An arginine stands out among the prolines and aliphatic side chains at one site on a quercetin dioxygenase-like cupin family protein from Pseudomonadota. This protein was the target for a series of variants of an 82-residue minibinder. Every structure and change in binding described here was computed, not measured.

Target sequence: MNLALGREARTGLALVVAVAAAALLWQPWSRPWVQLAESPAGATASARPATEVKRLSCEPLADMPGKVVTTLQVDFPPNGYSPAHRHPGAVTAIVLSGQVRSQMQGLPAQTYSAGQTWFEPSRELHLFAENPSASEPARLLAVIVSDEHCGPLVIPEPAADHRH

Starting binder sequence: QFELDEENLDEQVKEYFELILEDAGKEKNREPAEEWEDFLIYDVKSGKMSAADAQAFLEYMLEAAKAAKGKDKDNFFAEFAF

In silico complex, binder last:
């Protein structure tokens, strides 16, 4: 539940469009705003704190010209949430401290503790990641191999965020 | 509703980001916006993202920029990071 942030400002929901006899179709401008114009991908995530991301390095891969490897530190405050997204390259995520609960499309959600990892195939849908603790922060490294760009490295997928 | 045209992709993507910057604020957001422009143009031209998907993402950002208020505008692109 989020009362504070999403309703008045930047919040988004998936949409709707029906054509009925309903002449009251304020006909939604809901096509791309099938993301439910009320908020962007983070409608429910705007109720929970966002992650903080710091790029630690980005290095070209000499044996694979045109590719770079980028290392990001990702901090989840207590109750932190990362909504549905994809990455433009393969990711290995490595939990450094605390716990992160994560779900890739097609797999069950799992909770990872320090020293544990998960893999995200390039451009595969990451349904969410979250810090399940209301009191302790969590931190992970994301190591991403992608084409020539040291960022941006996150492609939001608001239509896939099923949490409101 | 207009669609991204692969023949005019660079210009159209840049036009979308100018609209986004008008709402989010240009001074603090110009550099991140240029990074996003380069990324989207590259991804579409290389076939890794469809023009339709890129357009949906651009429309999403534009709506987010219209909804942004106050301090959220100063670092608008931060919420599009991991």
């Amino acid at each position: 539940m989020n009362l504070a942030l999403g309703r008045e400002a930047r919040t988004g929901l998936a949409l709707v469009v029906a054509v009925a006899a309903a002449a009251l179709l304020w006909q939604p401008w809901s096509r791309p705003w099938v993301q439910l114009a009320e908020s962007p991908a983070g409608a429910t995530a705007s109720a929970r704190p966002a992650t903080e991301v710091k790029r630690l390095s980005c290095e070209p891969l000499a044996d694979m010209p045109g590719k770079v490897v980028t290392t990001l530190q990702v901090d989840f405050p207590p109750n932190g949430y990362s909504p549905a997204h994809r990455h433009p390259g393969a990711v290995t995520a490595i939990v450094l401290s605390g716990q992160v609960r994560s779900q890739m499309q097609g797999l069950p959600a799992q909770t990872y503790s320090a020293g544990q990892t998960w893999f995200e195939p390039s451009r595969e849908l990451h349904l969410f990641a979250e810090n399940p603790s209301a009191s302790e922060p969590a931190r992970l490294l994301a190591v991403i191999v992608s084409d020539e760009h040291c960022g941006p490295l996150v492609i939001p997928e608001p239509a896939a965020d099923h949490r409101h | 509703q207009f669609e991204l045209d692969e023949e005019n992709l660079d210009e159209q993507v840049k036009e979308y980001f100018e609209l986004i910057l008008e709402d989010a604020g240009k001074e603090k957001n110009r550099e991140p916006a240029e990074e996003w422009e380069d990324f989207l143009i590259y991804d579409v031209k290389s076939g890794k993202m469809s023009a339709a998907d890129a357009q949906a993402f651009l429309e999403y950002m534009l709506e987010a920029a219209k909804a942004a208020k106050g301090k959220d505008k100063d670092n608008f692109f931060a919420e599009f990071a991991f």

In the starting model, the binder's second helix laid W36 against target P152 and F39 against target P88, P152 and I155. On the same helix, Y42 hydrogen-bonded to target D147, and D43 formed a salt bridge with the target's arginine, R123. In the following loop, K48 paired with target D147 and M49 touched target I155. From the third helix, F57 and Y60 covered target P156, with Y60 also reaching P158, while the terminal F82 rested among target V53, V74, H87 and V154. Each trial mutated the best design so far, the incumbent, and was judged against it.

Trial 1 introduced D43E+D53E, and predicted affinity increased greatly. Binder E43 kept the salt bridge to target R123, while binder position 53, in the third helix, made no lasting contact before or after. Glutamate reaches one methylene further than aspartate, which may have let the ion pair accommodate the different pose that the binder adopted. The two mutations were not separated, and both passed into the new incumbent.

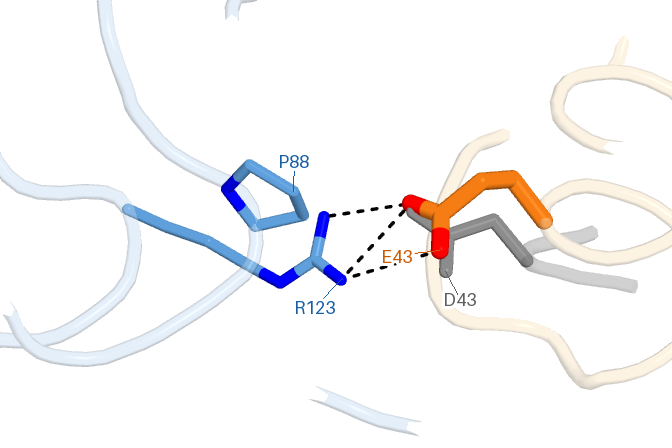
D43E beside target P88 and R123, with the old side chain in gray, the new one in orange and target residues in blue. Only one of the repeated predictions is pictured each time, with dashes for its possible hydrogen bonds; the text goes by what most predictions agree on, which may be fewer bonds.

With A78F+F82Y in trial 2, predicted affinity decreased. In the incumbent, binder F82 lay against target V74, H87 and A142 and made a backbone hydrogen bond to target S82. In the variant's altered pose, Y82 met only target V53, which the new F78 of the fourth helix merely grazed. A hydroxyl may suit this largely nonpolar patch poorly, although the added bulk at position 78 could also have displaced the terminus.

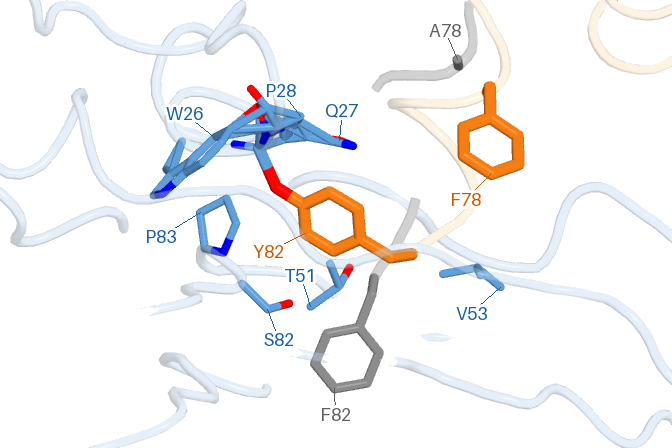
F82Y and A78F, with target residues including T51, V53 and S82.

Trial 3 tested E59P+Y60R, which decreased predicted affinity. Binder Y60 had spanned target P156 and P158, whereas R60, in a different pose, reached only P158. Aromatic faces stack well on proline rings, so losing the tyrosine was a plausible cause. Binder position 59 had no stable target contact, but a proline there may also have distorted the third helix.

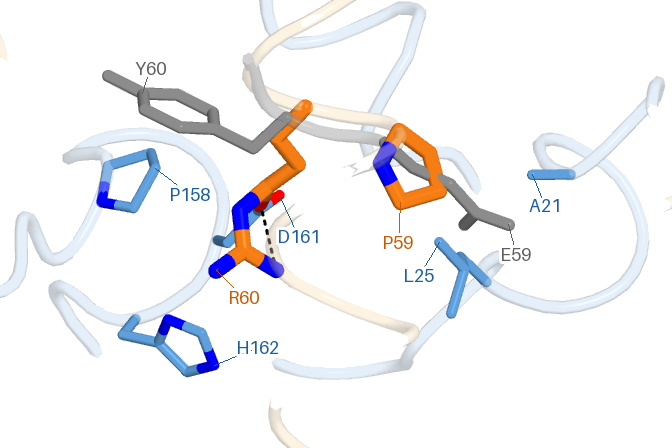
Y60R and E59P, with the old binder superimposed on the new pose and target residues including P158, D161 and H162.

In trial 4, Y42W+F76N left predicted affinity about the same, and the incumbent stayed. Although the pose changed, binder W42 still hydrogen-bonded to target D147, as an indole NH can do in place of a hydroxyl, and its packing moved from D147 to target H149. Binder position 76, in the fourth helix, did not consistently engage the target in either form.

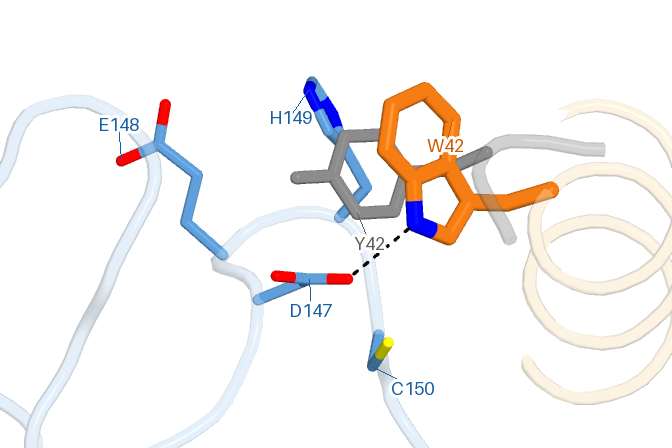
Y42W beside target D147, E148, H149 and C150.

Trial 5 combined E43W+A56D and brought a large decrease in predicted affinity. The variant could not be placed reliably on the target, so its contacts were unknown. Tryptophan could not have replaced the charge that binder E43 offered to target R123. Binder A56 had made no regular target contact, but an aspartate there might have destabilized the third helix.

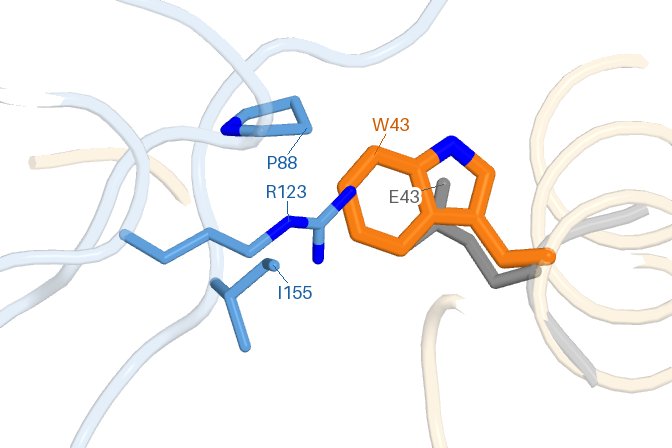
E43W, with the variant superimposed on the earlier pose, near target P88, R123 and I155.

After Y42R+E59N in trial 6, predicted affinity was essentially unchanged, and neither mutation was kept. The pose shifted, and binder R42 lay against target H149 without the tyrosine's hydrogen bond to target D147. Binder position 59 again had no persistent partner. That hydrogen bond therefore appeared dispensable, at least when another long side chain took the place of tyrosine.

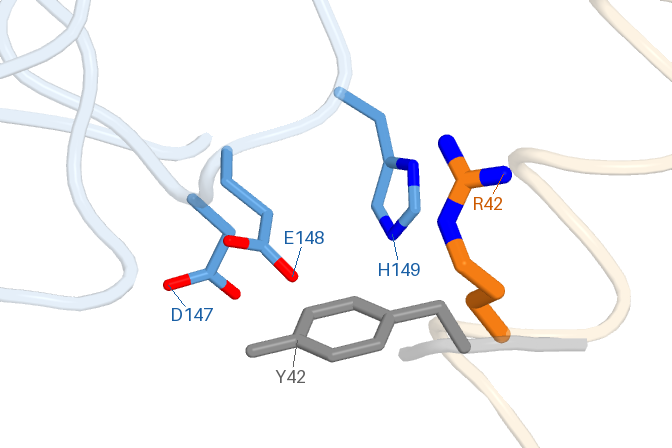
Y42R beside target D147, E148 and H149.

Trial 7 made F2M+Y60R, and predicted affinity decreased. Near the binder's amino terminus, M2 lost only a glancing contact with target N2. As in trial 3, the pose changed and binder R60 kept target P158 but lost P156. Seeing this pattern without a proline in the helix strengthened the inference that arginine was a poor substitute for the ring at position 60.

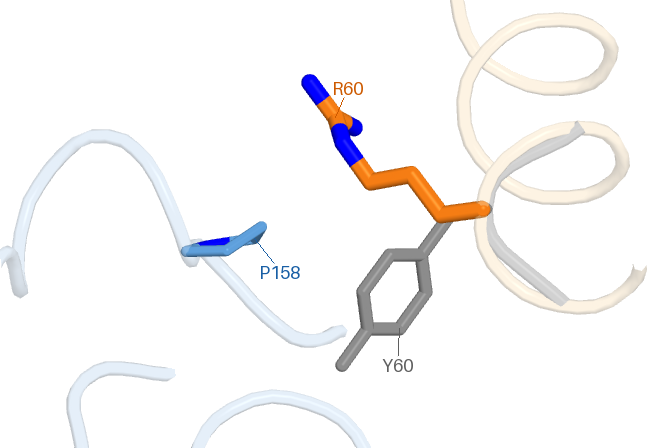
Y60R near target P158, with the old binder superimposed on the new pose.

The pair F39D+E79Y, in trial 8, decreased predicted affinity sharply. No dependable binding arrangement emerged. Binder F39 had nestled against target P88, P152 and I155, a nonpolar cluster where aspartate would have to shed water without finding a counter-charge. This seemed the likelier cause, since binder E79, in the fourth helix, had held no stable contact.

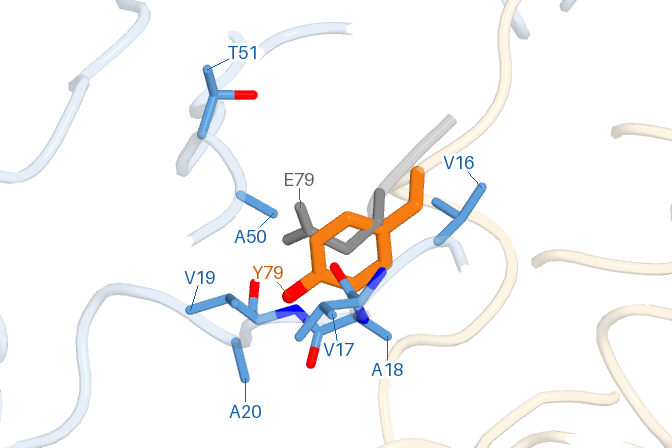
E79Y, with the variant superimposed on the earlier pose, shown with target V16 to A20, A50 and T51.

Trial 9 joined F39D+Y42R, and predicted affinity again decreased greatly. The binder once more lacked a well-defined pose, having given up both the ring on the target's nonpolar cluster and the tyrosine at target D147. Because Y42R had been tolerated in trial 6, the result pointed mainly to F39D.

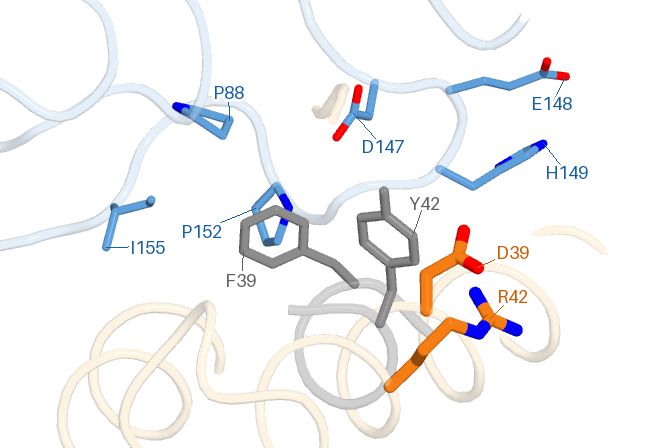
F39D and Y42R, with target residues including P88, D147, P152 and I155.

In trial 10, W36Y+E79K increased predicted affinity. Binder Y36 rested on target P152 as the tryptophan had, and K79, like the glutamate before it, found no lasting partner. The pose shifted, and binder F80 lost a contact with target P156. These contacts did not explain the gain. Both mutations were carried into the new incumbent.

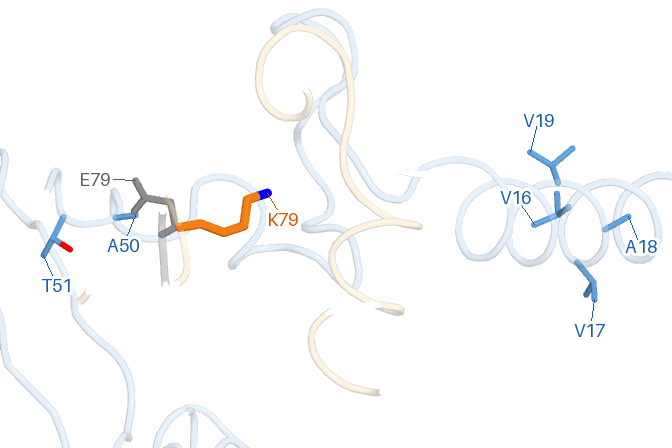
E79K shown with target V16 to V19, A50 and T51.

Trial 11 tested Y36A+F39Y, and the decrease in predicted affinity was large. Binder A36 no longer reached target P152. In a different pose, binder Y39 kept P152 but exchanged target P88 and I155 for H149 and G151. Removing one ring and adding a polar hydroxyl to its neighbor probably disrupted the second helix's hydrophobic face, though the share of each mutation was unknown.

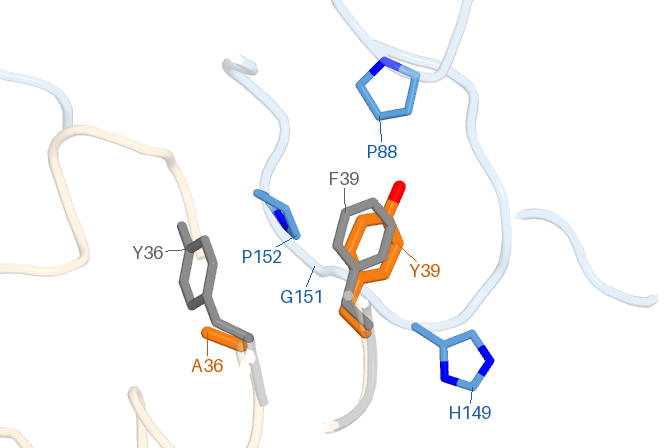
F39Y and Y36A, with the old binder superimposed on the new pose, near target P88, H149, G151 and P152.

With K48Y+Y60W in trial 12, predicted affinity decreased steeply. Binder K48 had formed a salt bridge with target D147 despite lying near the positive charges of target K67 and R123. Y48 removed that repulsion and still touched R123, but forfeited the bridge. Binder W60 kept target P156 and lost P158, and in the shifted pose binder M49 parted from target I155. Any of these losses could have contributed.

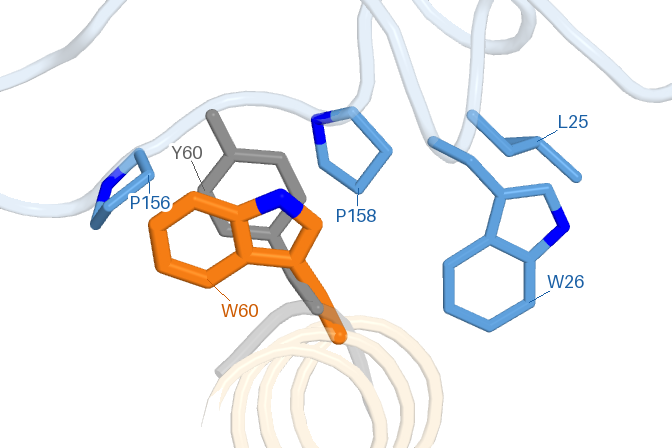
Y60W shown with target L25, W26, P156 and P158.

Trial 13 introduced E43D+K69T, which decreased predicted affinity. Binder D43 still paired with target R123, but in a changed pose it also sat close to the negatively charged target D147. Binder loop position 69 made no sustained contact in either design. Together with trial 1, this suggested that the longer glutamate reached the arginine while better avoiding repulsion, although neither trial changed position 43 alone.

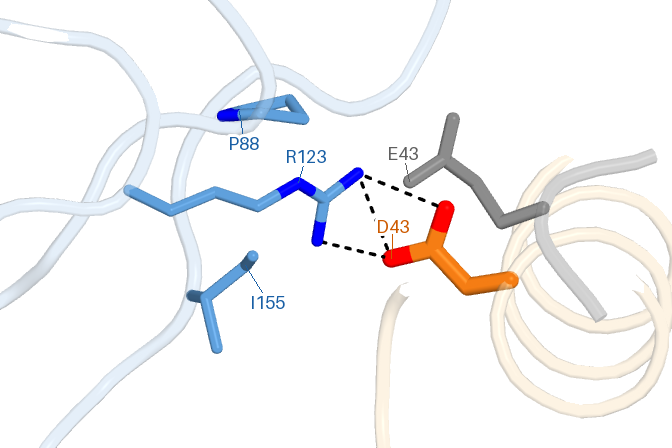
E43D beside target P88, R123 and I155.

In trial 14, Y36W+F57I produced an increase in predicted affinity. The restored binder W36 touched both P152 and P156 of the target, while binder I57 kept P156 and gave up the phenylalanine's contact with target I155. As the pose shifted, binder E35 gained target P152 and binder F82 lost target V53. The smaller residue at 57 may have made room for the indole at 36, which would also fit tryptophan showing no evident advantage alongside F57 in trial 10. This variant became the incumbent.

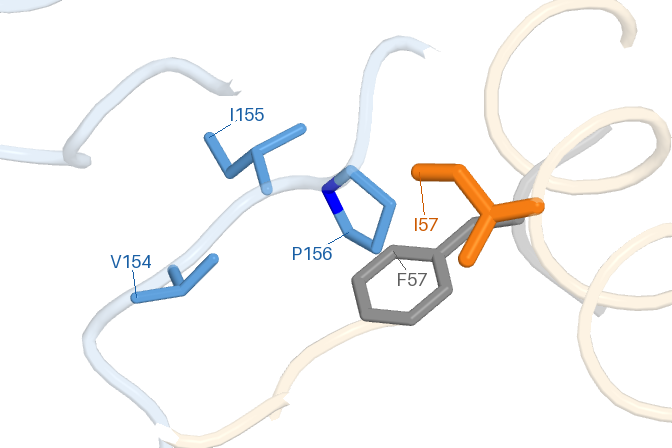
F57I beside target V154, I155 and P156.

Trial 15 paired F39D+Y60F, and predicted affinity decreased greatly. The modelled binder found no trustworthy position on the target. Y60F removed only a hydroxyl from the ring that had covered target P156 and P158, whereas F39D had now given the same result with three different partners. The aspartate was the probable cause, leaving the effect of phenylalanine at 60 unresolved.

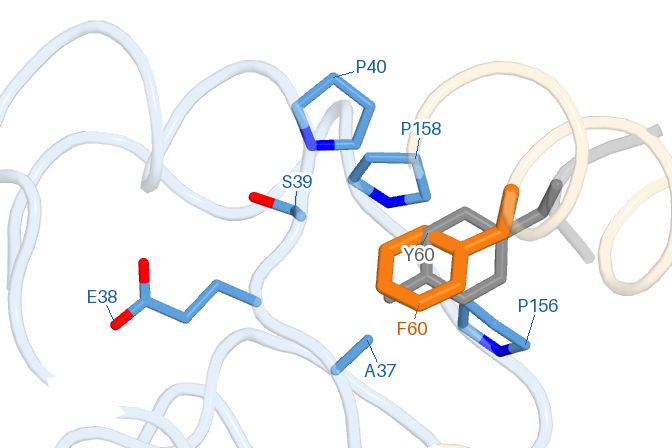
Y60F, with target residues including P40, P156 and P158.

The best design overall was that of trial 14, with a confidently modelled interface and a predicted affinity far above that of the start. It carried D43E+D53E+F57I+E79K, position 36 having returned to tryptophan.

Final binder sequence: QFELDEENLDEQVKEYFELILEDAGKEKNREPAEEWEDFLIYEVKSGKMSAAEAQAILEYMLEAAKAAKGKDKDNFFAKFAF

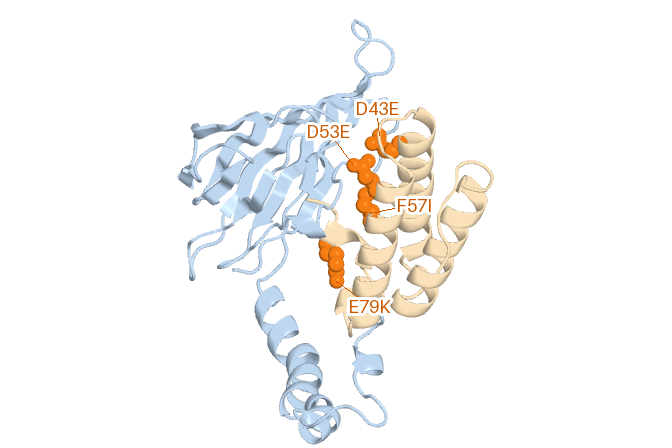
The whole final complex, with the target in pale blue, the binder in pale orange and side chains that differ from the start as orange spheres.

Taken together, the predictions favored a binder that covered the target's prolines with rings and other nonpolar side chains. That meant phenylalanine at binder position 39 against target P88, P152 and I155, an aromatic residue at 36 on target P152, and tyrosine at 60 across target P156 and P158. Tryptophan at 36 did best in combination with isoleucine at 57, while binder M49 covered target I155. The terminal F82 supplied a further anchor against target V74, H87 and A142, with backbone hydrogen bonds to target T51 and S82.

Among the polar positions, the predictions favored glutamate at binder 43 for target R123 and, less certainly, lysine at 48 for target D147. Binder position 42 accepted tyrosine, tryptophan or arginine. The clearest thing to avoid was aspartate at 39. Designs also fared worse when they shortened or removed the acid at 43, put arginine at 60, or carried Y36A+F39Y, K48Y+Y60W or A78F+F82Y, pairs whose individual effects remained unseparated.